Researcher: Which surface of the target does this antibody Fv cover?

Modeller: A charged loop and helix, with a hydrophobic patch alongside, on the ADF-H domain of Drosophila twinfilin. The structures are modelled, so every binding effect is a prediction rather than a measurement.

Researcher: The target is: EQLAKVFGKAKNGKFRVIKVSIENEQLSCGATAETKKDWERDYDKLIGPLLEKDVPCYILYRLDAKIPLGYSWLLISWTPDTASIRQKMVYASTKATLKTEFGSAYITEELHATTLDECTLEGYR

The starting design is: VH: QVQLVQSGAEVKKPGSSVKVSCKASGYTLTYVTIHWVRQAPGQGLEWMGEIDTFSNKADYNQRFKGRVTITADESTSTAYMELSSLRSEDTAVYYCARENPINLGPLEIWGQGTLVTVSS VL: DIVMTQTPLSLSVTPGQPASISCRSSQSLVNSDGNTLLHWYLQKPGQSPQLLIYEVSNRYSGVPDRFSGSGSGTDFTLKISRVEAEDVGVYYCMQDVSDEDTFGQGTKLEIK

Numbering is sequential along each chain. Binder residues carry VH or VL, and bare names are the target's. The parent is the best design so far. What does VH E99->Q do to the salt bridge with K45?

Modeller: The result is a poorer predicted binder. Glutamine only grazes K36 and K45, so losing the charge pair is the likely cost.

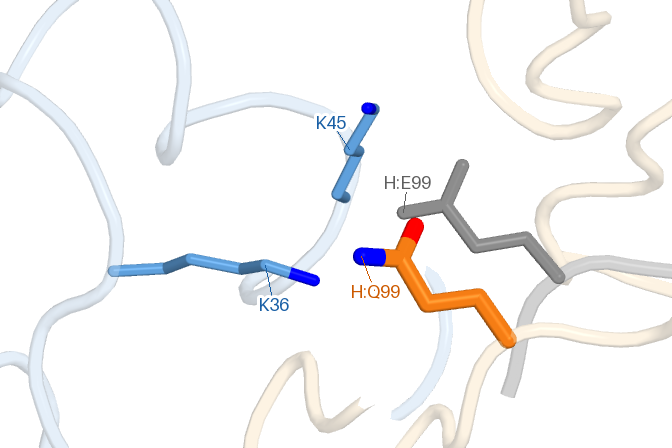
VH E99->Q near K36 and K45, with the old side chain gray, the new orange and target residues blue. Dashes in these pictures mark polar contacts in a single prediction; the description keeps to bonds found in a majority of the models.

Researcher: And VH Y31->W/VL D96->A? The tyrosine rests on G48, P49 and L116, and the aspartate pairs with K37.

Modeller: That is a far poorer predicted binder. Tryptophan keeps those contacts and adds K53, while alanine retains only a backbone hydrogen bond to K37. Lost charge or added bulk could be responsible.

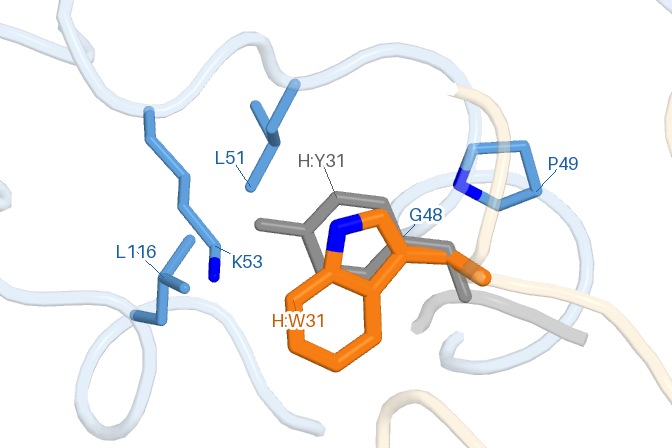
VH Y31->W beside G48, P49, K53 and L116.

Researcher: VH L29->V/VH F54->Y? The leucine has no stable contact, while the phenylalanine lies against D44, G48, L51, L116, C119 and T120.

Modeller: It is a comparable predicted binder, so the parent stays. Valine reaches P49 and tyrosine hydrogen-bonds to the L116 and T120 backbones, but losses elsewhere, including VH S55's bond to D44, may offset this.

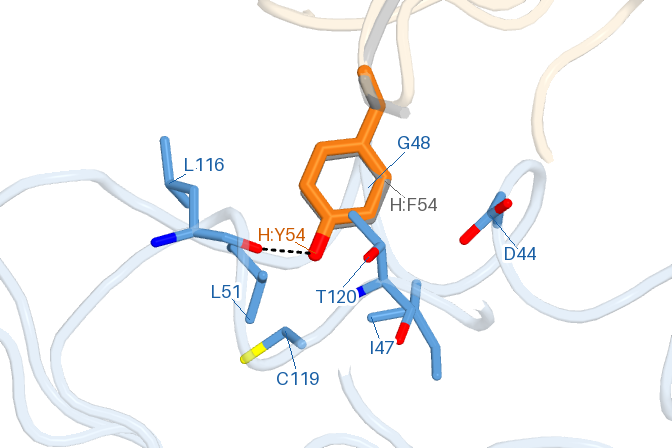
VH F54->Y among D44, L51, L116 and T120.

Researcher: VH D52->V/VH G105->S? The aspartate sits near D44, and the glycine makes no lasting contact.

Modeller: This step gives a better predicted binder, which becomes the parent. Valine lies against D44 and K45, VH F54 gains I47, and serine has no stable contact. Relieving repulsion between two acids is plausible, though neither edit is isolated.

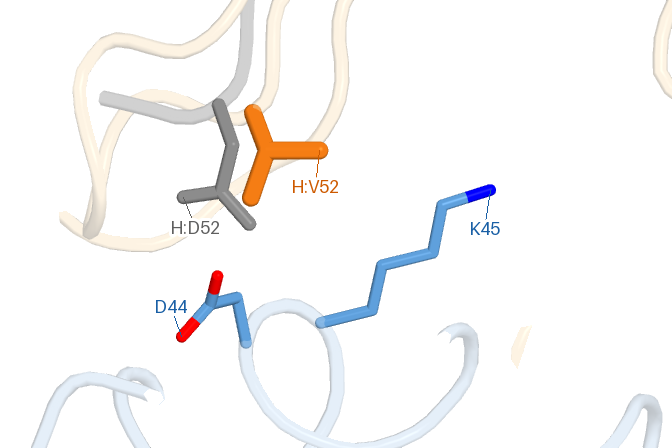
VH D52->V beside D44 and K45.

Researcher: What about VH V52->E/VL D96->Q? That valine touches D44 and K45, and the aspartate now pairs with K36.

Modeller: A far poorer predicted binder results. Glutamate keeps the contacts but returns negative charge beside D44, and glutamine reduces the K36 salt bridge to a hydrogen bond. Both could hurt.

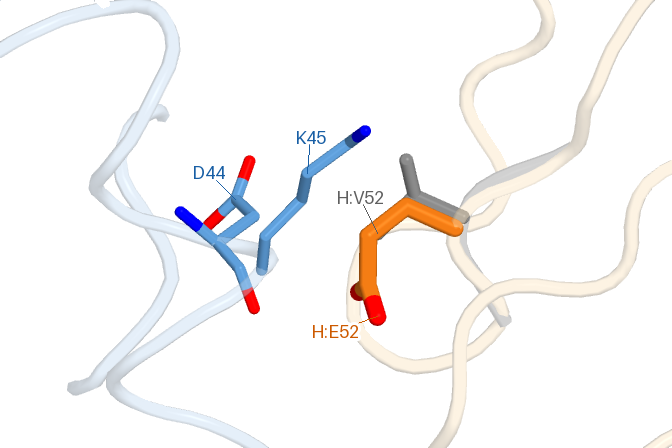
VH V52->E beside D44 and K45.

Researcher: VH T33->E/VH E99->D? The threonine brushes K45, and the glutamate forms a salt bridge with it.

Modeller: The pair makes a much poorer predicted binder. VH E33 bridges to K45, while the shorter VH D99 loses contact. Apparently the acid's placement matters, perhaps because VH E50 already serves that lysine.

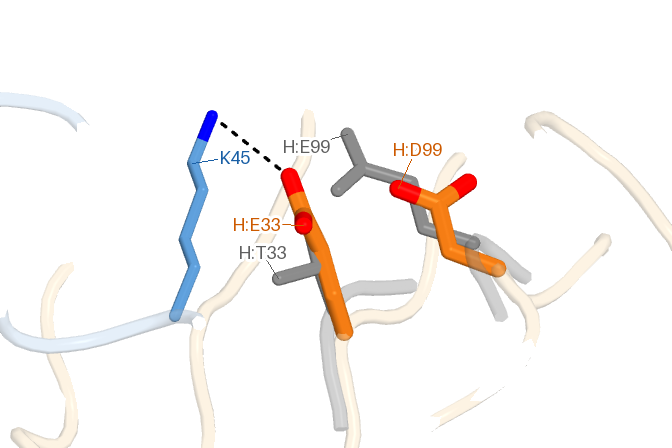
VH T33->E/VH E99->D around K45.

Researcher: VH E99->Q/VH I102->V/VL V97->L? The glutamate pairs with K45, the isoleucine grazes T32, A33 and L46, and the valine lacks a stable contact.

Modeller: It is a slightly better predicted binder, and all three carry forward. Glutamine hydrogen-bonds to K45, the other two only skim the target, and K36 switches from VL D96 to VL E55. The glutamine alone was unfavorable earlier, so its effect may depend on context or be outweighed by its companions.

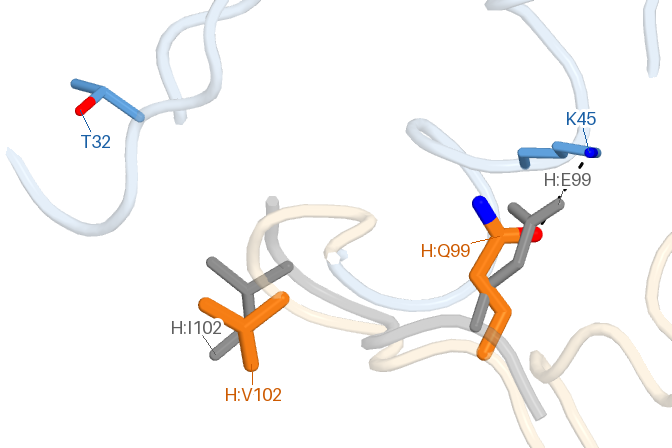
VH E99->Q/VH I102->V with T32 and K45.

Researcher: VL E100->L, where the glutamate has no regular target partner?

Modeller: Neither a better nor a poorer predicted binder, so it is dropped. Leucine has no partner either, which may explain the indifference.

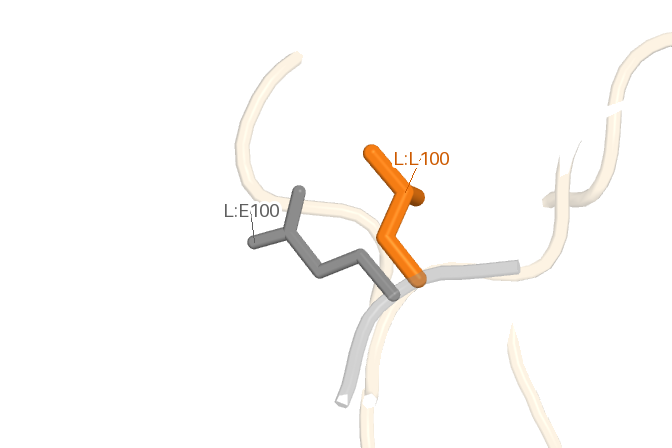
VL E100->L, with no target residue close enough to draw.

Researcher: VH V52->I/VH F54->Y? The valine touches D44 and K45, and the ring covers the patch around I47, L51 and L116.

Modeller: This is a far poorer predicted binder. Isoleucine keeps its contacts, but tyrosine leaves D44, I47, G48, L51 and C119 and hydrogen-bonds to D117. Tyrosine was tolerated before, so the two larger side chains together may displace the ring.

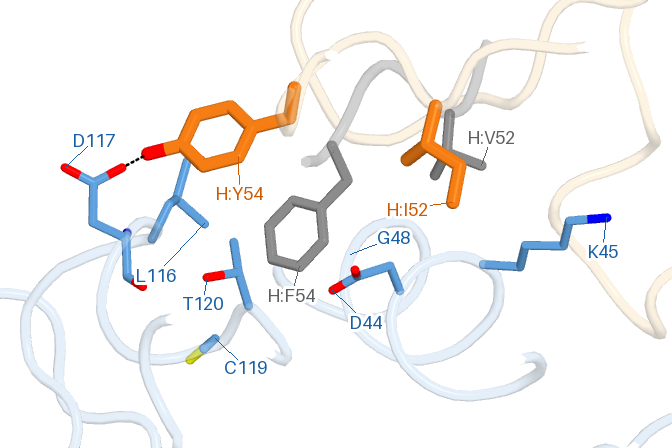
VH V52->I/VH F54->Y with D44, K45, L116 and D117.

Researcher: VH Y31->D/VL N35->D? The tyrosine covers G48, P49 and L116, and the asparagine hydrogen-bonds to K14 and T35.

Modeller: Together they yield a poorer predicted binder. VH D31 loses L116, and VL D35 pairs with K14 but gives up T35 and sits near E34. Reduced packing and repulsion may both contribute.

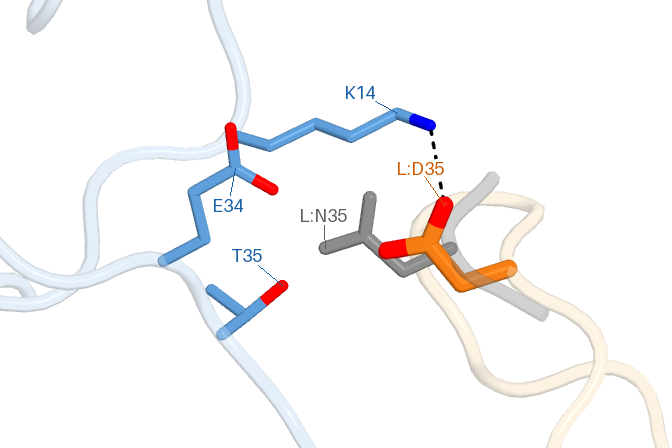
VL N35->D near K14, E34 and T35.

Researcher: VH F54->N/VL N35->T, replacing the ring on the hydrophobic patch and that same partner of K14 and T35?

Modeller: A much poorer predicted binder. Its placement is too uncertain to assign contacts, so lost aromatic packing is only a guess at the cause.

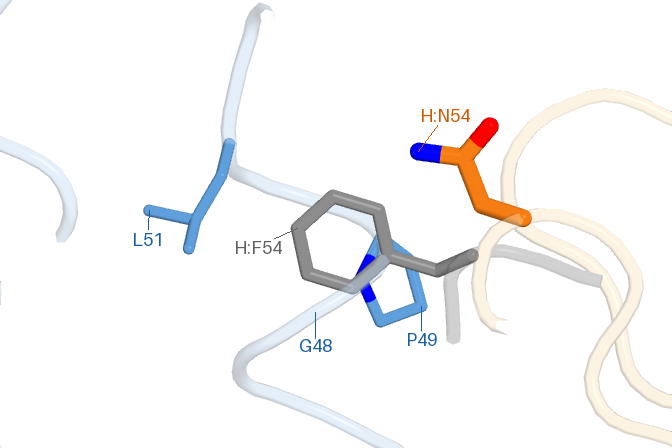
VH F54->N near G48, P49 and L51, with the old binder overlaid on the new pose.

Researcher: VH P106->E/VL Y60->F? Neither old residue consistently touches the target.

Modeller: The step produces a slightly better predicted binder and a new parent. Neither replacement makes a stable contact, so the contacts don't explain the gain.

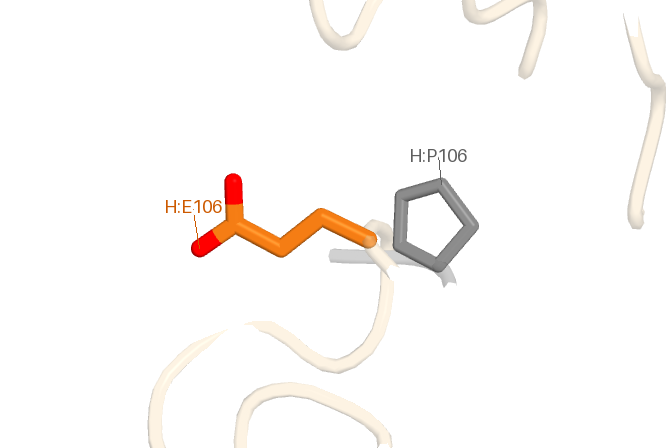
VH P106->E, with no target residue in drawing range.

Researcher: VH N56->G, also at a position without lasting contact?

Modeller: It is a slightly better predicted binder and is kept. The contacts offer no explanation, though glycine might ease the loop's turn.

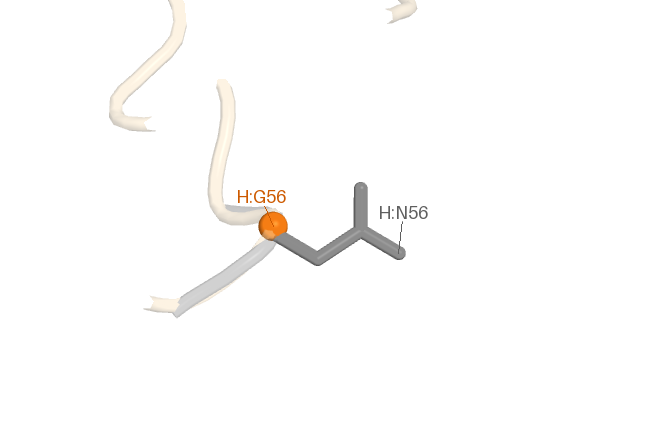
VH N56->G, with no target residue near enough to show.

Researcher: VH F54->Y/VH V102->T? The ring occupies its patch, and the valine skims T32 and A33.

Modeller: About as good a predicted binder as the parent, which stays. Tyrosine holds most of the patch, losing L51 but bonding to the L116 and T120 backbones, perhaps an even trade. Threonine remains peripheral.

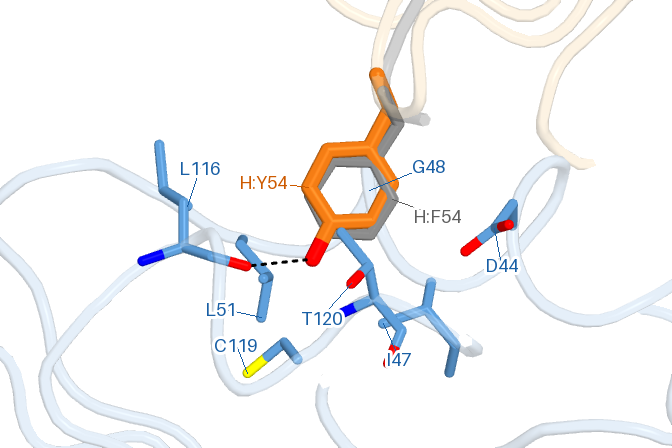
VH F54->Y among I47, L51, L116 and T120.

Researcher: VH T33->V/VH F54->Y? The threonine grazes K45, and the ring sits as before.

Modeller: Here we get a far poorer predicted binder. The new valine meets K45, tyrosine shifts toward D117, and VH V52 loses D44 and K45. This suggests tyrosine fits poorly when a nearby position also changes.

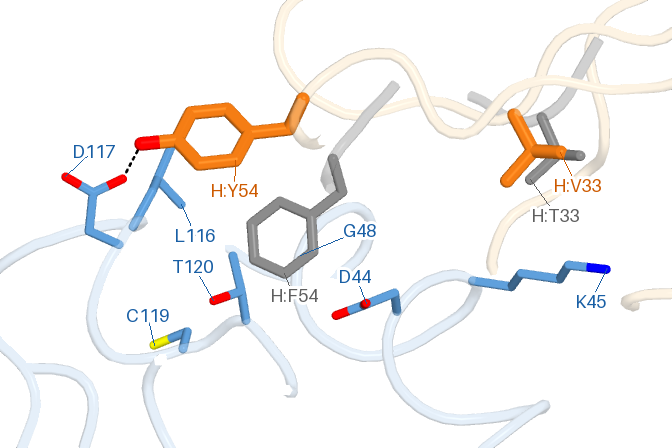
VH T33->V/VH F54->Y with D44, K45, L116 and D117.

Researcher: VH V52->N/VH L104->W? The valine touches D44 and K45, and the leucine lies against K36, K45 and L46.

Modeller: That makes a poorer predicted binder. Asparagine bonds to the D44 backbone, and tryptophan spreads over A33 through K36, D42 and L46. Both lose K45, as does VH Q99, which may outweigh the wider coverage.

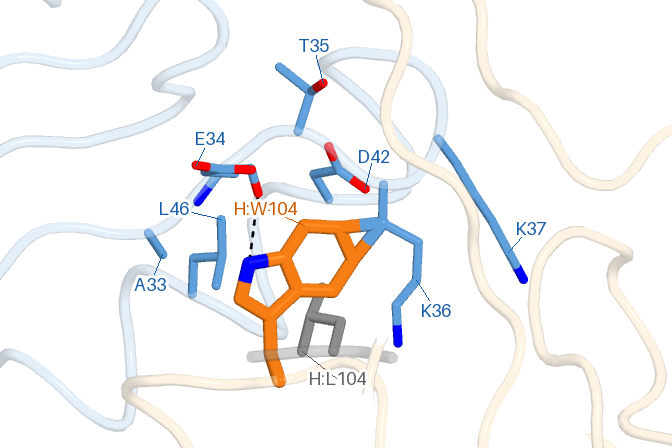
VH L104->W against E34, K36, D42 and L46.

Researcher: Which design comes out best overall?

Modeller: The one carrying VH D52->V/VH N56->G/VH E99->Q/VH I102->V/VH G105->S/VH P106->E and VL Y60->F/VL V97->L. It is a far better predicted binder than the start, with a confidently modelled interface.

Its sequence is: VH: QVQLVQSGAEVKKPGSSVKVSCKASGYTLTYVTIHWVRQAPGQGLEWMGEIVTFSGKADYNQRFKGRVTITADESTSTAYMELSSLRSEDTAVYYCARQNPVNLSELEIWGQGTLVTVSS VL: DIVMTQTPLSLSVTPGQPASISCRSSQSLVNSDGNTLLHWYLQKPGQSPQLLIYEVSNRFSGVPDRFSGSGSGTDFTLKISRVEAEDVGVYYCMQDLSDEDTFGQGTKLEIK

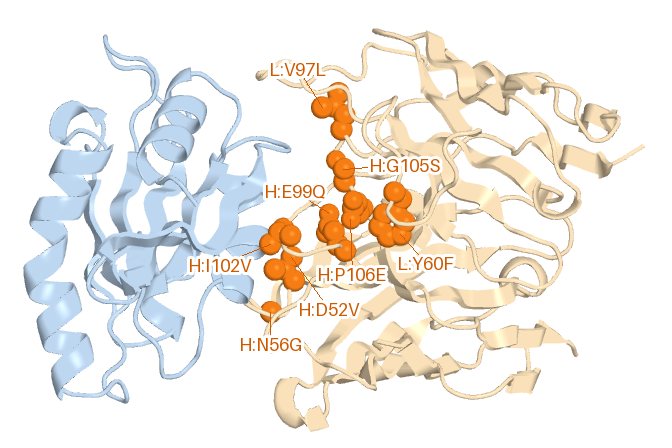
The final complex, with the target pale blue, the binder pale orange and changed side chains as orange spheres.

Researcher: What does this target want from a binder?

Modeller: The predictions favor aromatic cover on the hydrophobic patch: VH F54 across I47, L51, L116 and C119, and VH Y31 over G48, P49 and L116. Beside D44 they prefer small, nonpolar VH V52. K45 is best surrounded, with a salt bridge from VH E50, a hydrogen bond from VH Q99 and aliphatic packing from VH L104.

VL supplies mostly polar partners. VL D33, VL D96 and VL D99 pair with R62, K36 and R41 respectively, while the neutral amides VL N31 and VL N35 bond to the backbones of K36 and T35.

Although the evidence comes mostly from combined edits, the predictions argue against adding acids beside D44 or E34, neutralizing VL D96, replacing either ring with a small polar residue, and combining VH Y54 with changes at VH T33 or VH V52.